The target is an RCK N-terminal domain-containing protein from bacteria.

Target sequence: MQLIGYDLVPYEQLNFIQSERHICANCLFKFDENLIDIAVKQGVEFSVICEDLSEAIIANATKAKFIICDTKNAKNFVKMAEFYMFDSKIACVIKDSSELEKLANLGVDTAIFTKGIKNGNF

Starting antibody Fv, with its heavy and light chains each numbered sequentially: VH: EVQLVQSGAEVKKPGESLKISCKGSGYTSVLLSIGWVRQMPGKGLEWMGIIDLDDSSTRYSPSFQGQVTISADKSITTAYLQWSSLKASDTAMYYCARKDLFYDFAYWGQGTLVTVSS VL: DIVMTQTPLSSPVTLGQPASISCRSSQSLVLSSSTYGLSWLQQRPGQPPRLLIYDASKRFSGVPDRFSGSGAGTDFTLKISRVEAEDVGVYYCMQTFDQTYTFGGGTKVEIK

In silico complex, binder last:
Amino acid sequence: MQLIGYDLVPYEQLNFIQSERHICANCLFKFDENLIDIAVKQGVEFSVICEDLSEAIIANATKAKFIICDTKNAKNFVKMAEFYMFDSKIACVIKDSSELEKLANLGVDTAIFTKGIKNGNF
Amino acid sequence: EVQLVQSGAEVKKPGESLKISCKGSGYTSVLLSIGWVRQMPGKGLEWMGIIDLDDSSTRYSPSFQGQVTISADKSITTAYLQWSSLKASDTAMYYCARKDLFYDFAYWGQGTLVTVSS
Amino acid sequence: DIVMTQTPLSSPVTLGQPASISCRSSQSLVLSSSTYGLSWLQQRPGQPPRLLIYDASKRFSGVPDRFSGSGAGTDFTLKISRVEAEDVGVYYCMQTFDQTYTFGGGTKVEIK
């Protein structure tokens, strides 16, 4: 399992954006086909917050780095990503290391701590 | 299932202090921010402010800045709304709502009725 | 603050007929070319608000498909294709464009 935002492990912050004006390297945004299209055309790495499996399929096909899902949906996302051999990594956002065992049991590829996300006023 | 459970109804007199609570459960590992919303009797919804449960940073609506205090205890995933001196005009229903990475205010508490009268 | 203006104030409808609710913002809510920071809430009598529509047009989980949202820029519409008895309540738009949330004044939907 990869860790993002855990100080003992080198990481690069994901840059949370909401507007196409802010497309940047290593950006993170909620699923939006227009933002995906712009990120792909600019050749920047991007990650996508997905609410359902259809969004995750598109995010993987467009080569998102991380597919972020809610922990309660993670089992289905992981099962699909394994079946179709996704290059994109399935990730969940967690508050602290006490949640790592739960994510490991779900088969999640990446744990993202809240400080691993820049501009994420959650 | 995400749940927000608020403290029970309050009957108070003008000048008394009050602190009401909103406890999150069912997803407690990713409770990011709690907003407070006032609904005066027969009126619409008014956003009062919001607190980030990770770093306790707060933002207030200009209408409520200095009128209430929003705080949190992240060890029990609980946000608080507090008055130092209640007024009769504070009589209202108070809701909490969750903001997270996926949604803004998709999950709401059941409400806390506060009645302030002589 | 972004001001949200709803019309009509009240919408009495016959069961099975459509309802349409308008919301206008004092500034653009554009997040991307097709995505807007606008949500619709339903409040049934005696209940807390419930999310219906987010990002102007996306239905939240468990919301019937008779509810639809549309609009662009500053002008948004919630439509109920065939009003049912359980749809009675007050509907609010809420801007989610920035992190200083504001609500429309509400529209009461009732059966005549």

All structures and binding outcomes here are computed predictions, not laboratory measurements.

Problem: Is binding impaired by heavy L101R?

Solution: Yes, predicted binding is severely impaired. In the starting design, which serves as the parent sequence, this CDR-H3 leucine rests against target F16 and I49. With arginine, the antibody has no reliably modelled position on the target. The likely cause is that a hydrophobic patch offers nothing to compensate a buried charge. Leucine stays.

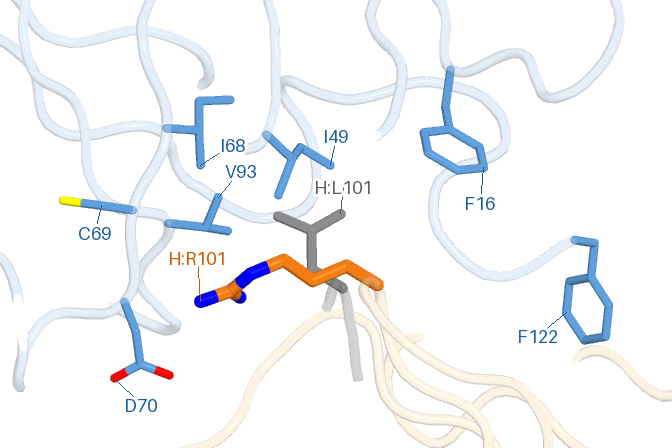
Heavy L101R near target F16 and I49, with the old side chain in gray, the new one in orange and target residues in blue. Throughout, dashed lines are the polar contacts of just the one model drawn; the text counts only contacts that most of the models share.

Problem: Does heavy L32M disrupt the binder's association with the target?

Solution: No, predicted association is essentially unaffected. Neither leucine nor methionine makes a lasting target contact from this CDR-H1 position, so exchanging one hydrophobic side chain for another appears to matter little. The mutation is not kept.

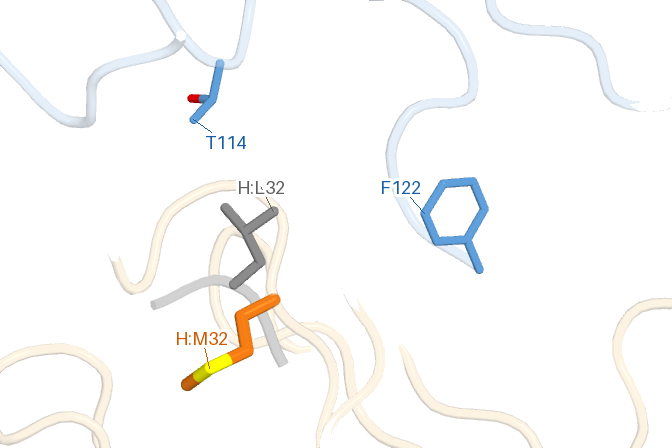
Heavy L32M, with target T114 and F122.

Problem: What happens to binding if we go with heavy T28F and light S32N?

Solution: Predicted binding gets much weaker. Heavy T28, in CDR-H1, has no stable target contact, whereas light S32, in CDR-L1, hydrogen-bonds to target D32 and lies against target L35. The candidate cannot be placed on the target with confidence. Disturbing the serine's site is a plausible cause, but the bulky phenylalanine may also contribute. Both mutations are dropped.

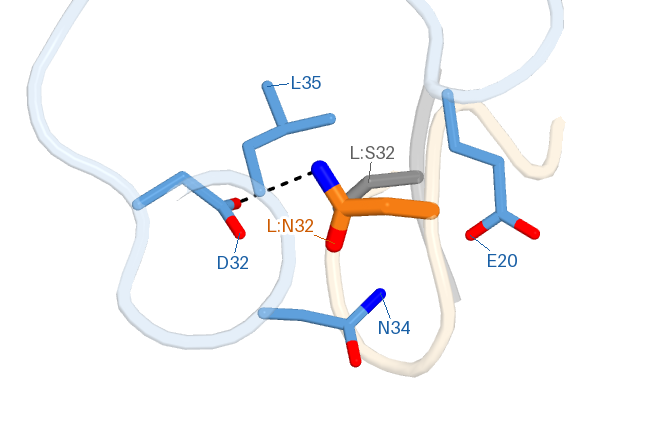
Light S32N, with target E20, D32, N34 and L35.

Problem: What effect does heavy D100F have on affinity for the target?

Solution: Predicted affinity decreases sharply. This CDR-H3 aspartate has no persistent target partner, and the candidate yields no dependable bound structure, so contacts do not explain the loss. One possibility is that replacing a small acid with an aromatic ring reshapes the loop carrying heavy L101 and F102. Aspartate is retained.

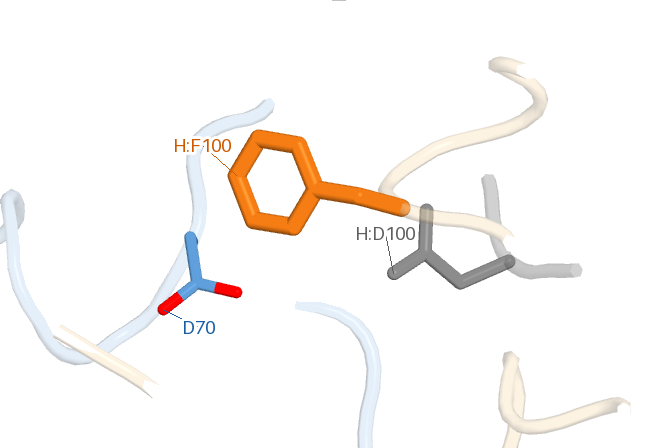
Heavy D100F, with target D70.

Problem: Is the heavy L32G candidate affinity-enhancing, affinity-reducing or neutral?

Solution: It is predicted to be neutral. Glycine, like leucine, forms no regular contact with the target. Nearby heavy S29 gains hydrogen bonds to the backbone of target V93 and I94 and packs against the latter, perhaps because CDR-H1 becomes more flexible. These additions bring no clear net benefit, and the parent sequence stands.

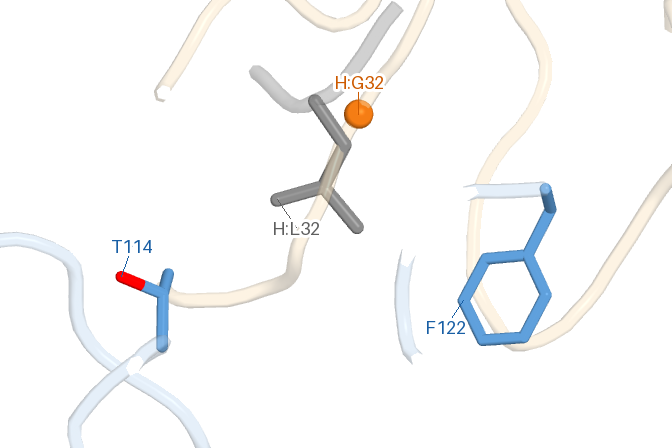
Heavy L32G, with target T114 and F122.

Problem: Is binding impaired by light S32M?

Solution: Yes, it is predicted to be greatly impaired. Methionine might still pack against target L35, but it lacks the hydroxyl that serine offers to target D32 and needs more room. No trustworthy complex emerges, which suggests that hydrophobic bulk is a poor substitute for a small hydrogen-bond donor here. Serine stays.

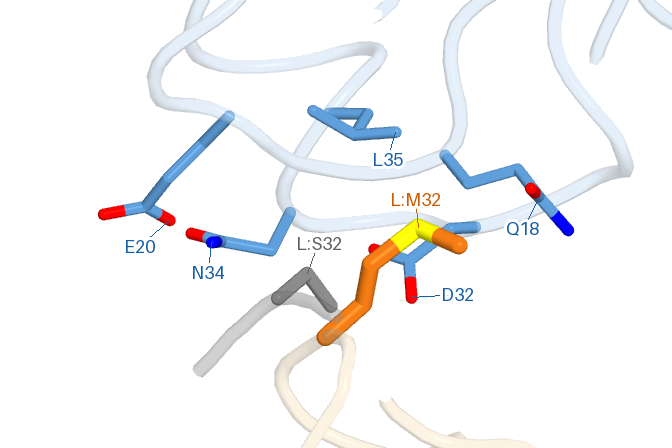
Light S32M, with target E20, D32, N34 and L35.

Problem: Do light S32R and light T35I disrupt association with the target?

Solution: Yes, modelled association is badly disrupted. Both original CDR-L1 residues hydrogen-bond to target D32, and without them the antibody finds no convincing placement. Arginine could in principle pair with aspartate but may be too long for this site, while isoleucine's side chain cannot hydrogen-bond at all. Their effects cannot be separated, and neither is kept.

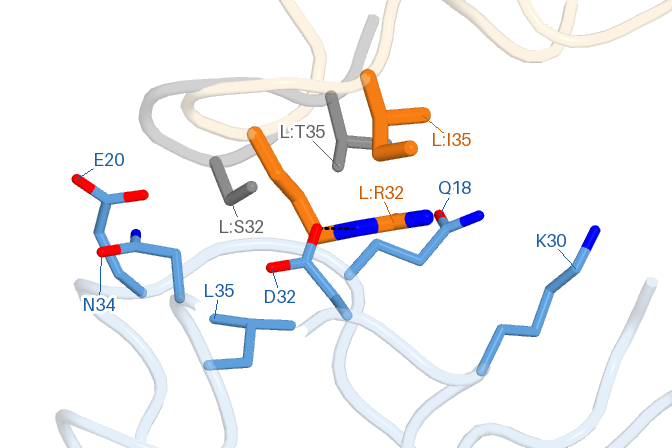
Light S32R and T35I, with target K30, D32, N34 and L35.

Problem: What happens to binding with heavy V30Q and heavy S33N?

Solution: Very little; predicted binding is roughly unchanged. In CDR-H1, glutamine leans on target V93 as valine does. Heavy S33 only grazes target F122, and asparagine likewise just brushes target N119 and F122. Heavy K99 gains packing against target F122, without an evident overall advantage. The parent sequence remains as it is.

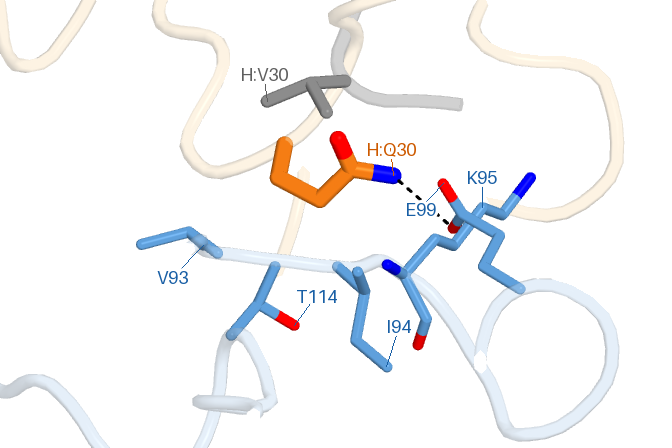
Heavy V30Q, with target V93, I94 and T114.

Problem: How do light S32Y and light T35Y affect affinity for the target?

Solution: Computed affinity falls steeply. The serine and threonine that hydrogen-bond to target D32 both become tyrosine, and the binding arrangement becomes uncertain. Tyrosine has a hydroxyl too, but holds it at the far end of a large ring, so this site probably depends on size and reach as well as chemistry. The candidate is set aside.

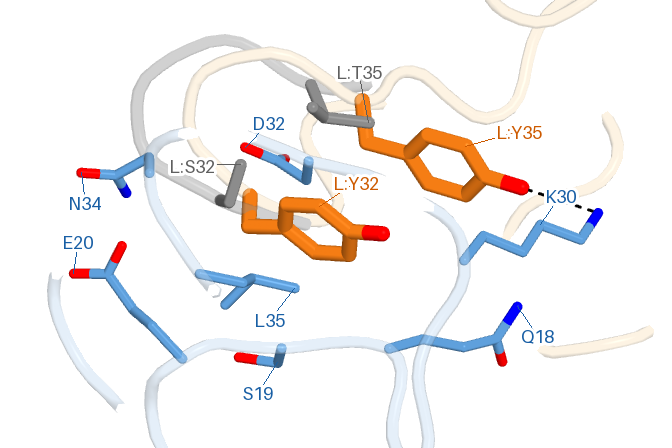
Light S32Y and T35Y, with target E20, K30, D32 and L35.

Problem: Is the candidate with heavy D52N and light S33T affinity-enhancing, affinity-reducing or neutral?

Solution: It is predicted to be affinity-enhancing. In CDR-H2, heavy D52 hardly reaches target F122, whereas the uncharged asparagine settles against target N121. In CDR-L1, threonine preserves the backbone hydrogen bond to target E20 and adds packing against target N34, plausibly through its extra methyl group. Either mutation or both could account for the gain, and both enter the parent sequence.

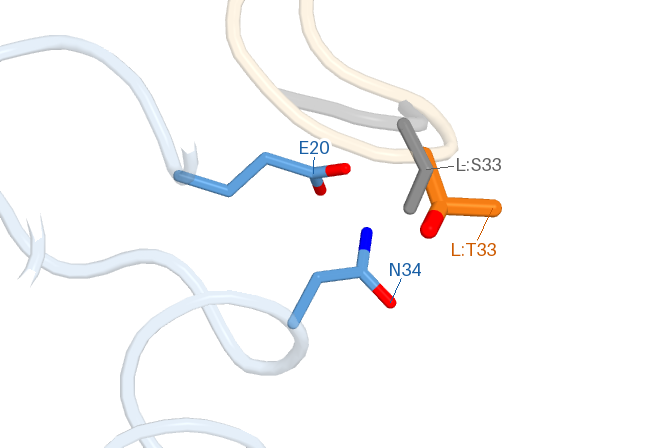
Light S33T, with target E20 and N34.

Problem: Is binding impaired by light Q99V?

Solution: Not at all; predicted binding is enhanced. This CDR-L3 glutamine hydrogen-bonds to target Q18 and touches target F122. Valine gives up the bond but keeps the packing. Heavy N52 and S57 now also press against target F122, and heavy L31 meets target G120, although the backbone of heavy F102 loses its hydrogen bond to target K30. A compact hydrophobic side chain seems to help the target's terminal phenylalanine nestle between the antibody chains. The mutation is carried forward.

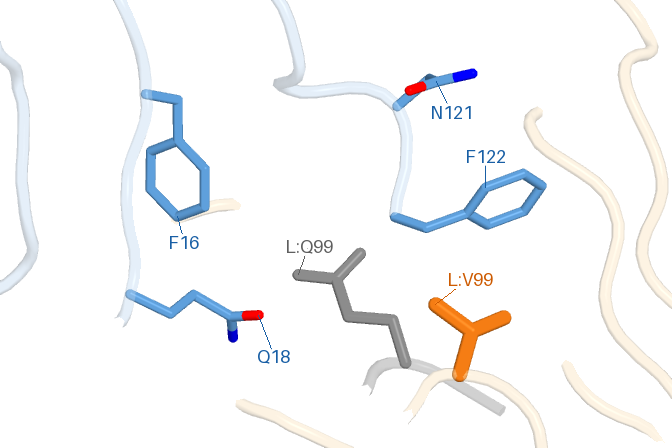
Light Q99V, with target Q18, N121 and F122.

Problem: Do heavy N52D and light S32N disrupt association with the target?

Solution: Yes, association is predicted to weaken. The restored heavy D52 still contacts target F122 and hydrogen-bonds to target N121, but lacks asparagine's packing on N121 and its bond to that residue's backbone. Light N32 keeps serine's contacts with target D32 and L35 and adds packing on target E20.

Around it, however, light L31 loses its backbone hydrogen bond with target E20, light T33 leaves target N34, and light T35 lets go of target D32. New hydrogen bonds from heavy D55 to target N121 and from light T33 to target E20 apparently do not compensate. The larger asparagine may unsettle CDR-L1, though light S32N is again not tested alone. Neither mutation is adopted.

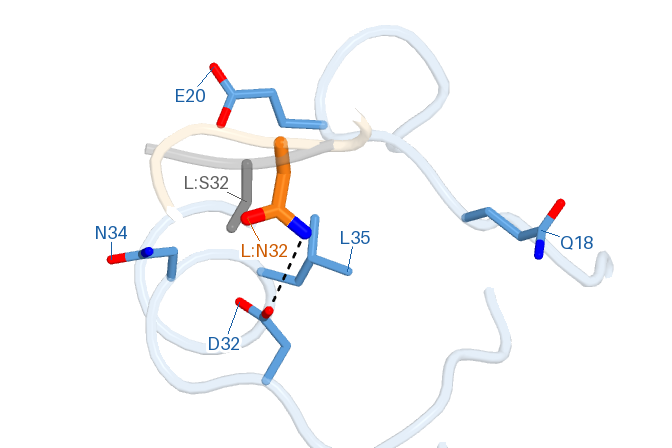
Light S32N, with target Q18, E20, D32, N34 and L35.

Problem: What happens to binding if we go with light T33G and light F97Y?

Solution: Predicted binding stays about the same. Glycine keeps the backbone hydrogen bond to target E20, which needs no side chain, but loses threonine's packing against target N34. In CDR-L3, tyrosine turns a glancing contact with target R21 into a hydrogen bond. The loss and gain may cancel, or both may be minor. The parent sequence is unchanged.

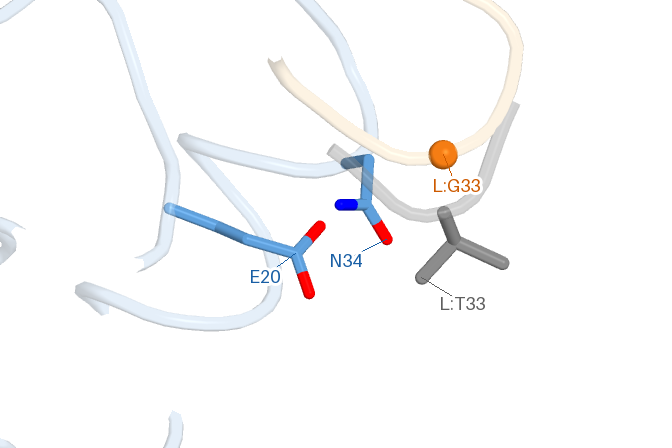
Light T33G, with target E20 and N34.

Problem: What is the effect of light T35H on affinity for the target?

Solution: Predicted affinity decreases. Threonine's hydrogen bond to target D32 disappears, and histidine instead lies against target K30 and bonds to the backbone of target F31. The backbones of light T33 and S34 pick up target D32, and that of heavy F102 regains target K30. Meanwhile, heavy L31 loses target G120, and heavy S57 loses target N121 and F122. The larger ring may shift the antibody at the expense of its hold on the target's C-terminal end. Threonine stays.

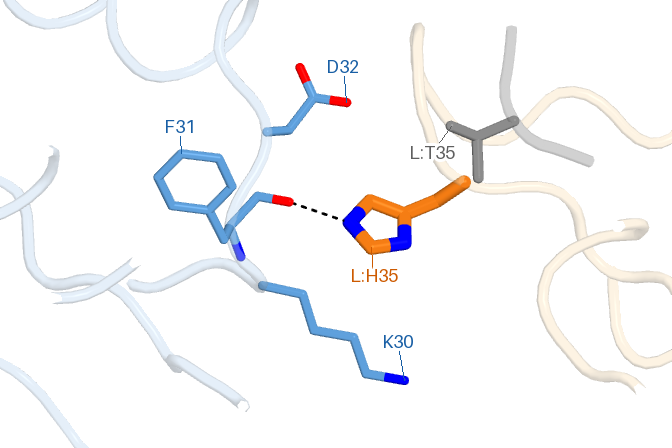
Light T35H, with the old binder laid onto the new pose beside target K30, F31 and D32.

Problem: Should light Y54V be classed as affinity-enhancing, affinity-reducing or neutral?

Solution: Affinity-enhancing, according to the prediction. This framework tyrosine hydrogen-bonds to target E51, while valine makes no sustained target contact. Light K58, in CDR-L2, now forms salt bridges with target E51 and E55. The benefit is therefore probably indirect, with removal of the ring letting the lysine reach an acidic patch. The mutation joins the parent sequence.

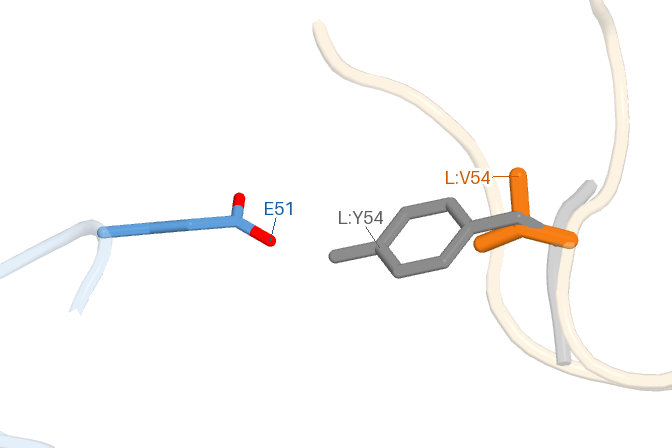
Light Y54V, with target E51.

Problem: Is binding impaired by heavy K99S?

Solution: Yes, predicted binding is strongly impaired. This CDR-H3 lysine sits near the like charge of target K30, but it also packs against target F122. Serine removes the possible repulsion along with any steady contact. Heavy V30, F102 and Y103 also lose packing against target I94, C69 and E51, respectively.

Contacts gained between heavy R59 and the target F122 backbone, the heavy F102 backbone and target K30, and light V99 and target N121 do not make up the difference. Lysine's long side chain may both support target F122 and brace CDR-H3, and it is retained.

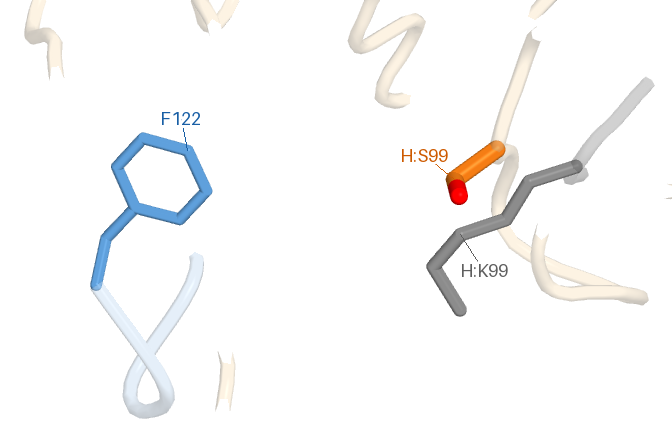
Heavy K99S, with target F122.

The best design overall carries heavy D52N with light S33T, Y54V and Q99V. It is predicted to bind far better than the starting antibody, and its interface is modelled with confidence.

Final sequence: VH: EVQLVQSGAEVKKPGESLKISCKGSGYTSVLLSIGWVRQMPGKGLEWMGIINLDDSSTRYSPSFQGQVTISADKSITTAYLQWSSLKASDTAMYYCARKDLFYDFAYWGQGTLVTVSS VL: DIVMTQTPLSSPVTLGQPASISCRSSQSLVLSTSTYGLSWLQQRPGQPPRLLIVDASKRFSGVPDRFSGSGAGTDFTLKISRVEAEDVGVYYCMQTFDVTYTFGGGTKVEIK

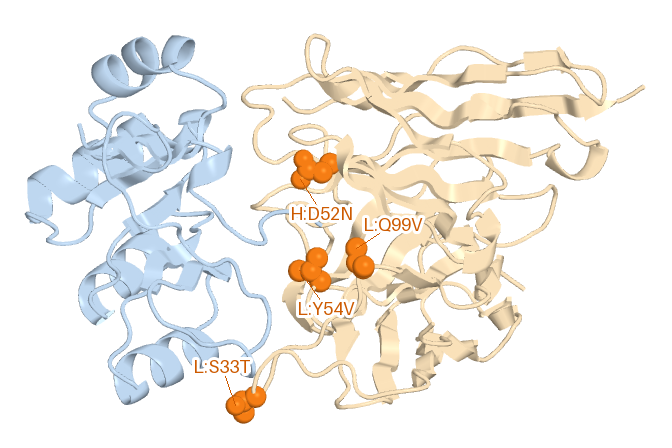
The whole final complex, with the target in pale blue, the binder in pale orange and side chains that differ from the start as orange spheres.

Against this target, the predictions favor small hydroxyl-bearing residues in CDR-L1. Light S32, S34 and T35 hydrogen-bond to the patch formed by target D32 and N34, while the loop's backbone engages target S19, E20 and R21. In CDR-H3, they favor hydrophobic side chains, with heavy L101 against target F16 and I49 and heavy F102 against target I49, C69 and D70. Heavy V30 and L31 add packing around target V93 and T114.

The favored design surrounds target F122 with heavy I50, N52, S57 and K99 and a compact, nonpolar light V99, while polar CDR-H2 side chains hydrogen-bond to target N121. Complementary charges complete the modelled interface: heavy D104 pairs with target K30, and light K58 reaches target E51 and E55 when light position 54 holds the smaller valine.

The predictions argue against larger residues at light 32 and 35, arginine at heavy 101, phenylalanine at heavy 100 and shortening heavy K99 to serine. Heavy 32 tolerates both methionine and glycine, but heavy D100 shows that a residue without target contacts is not always free to change.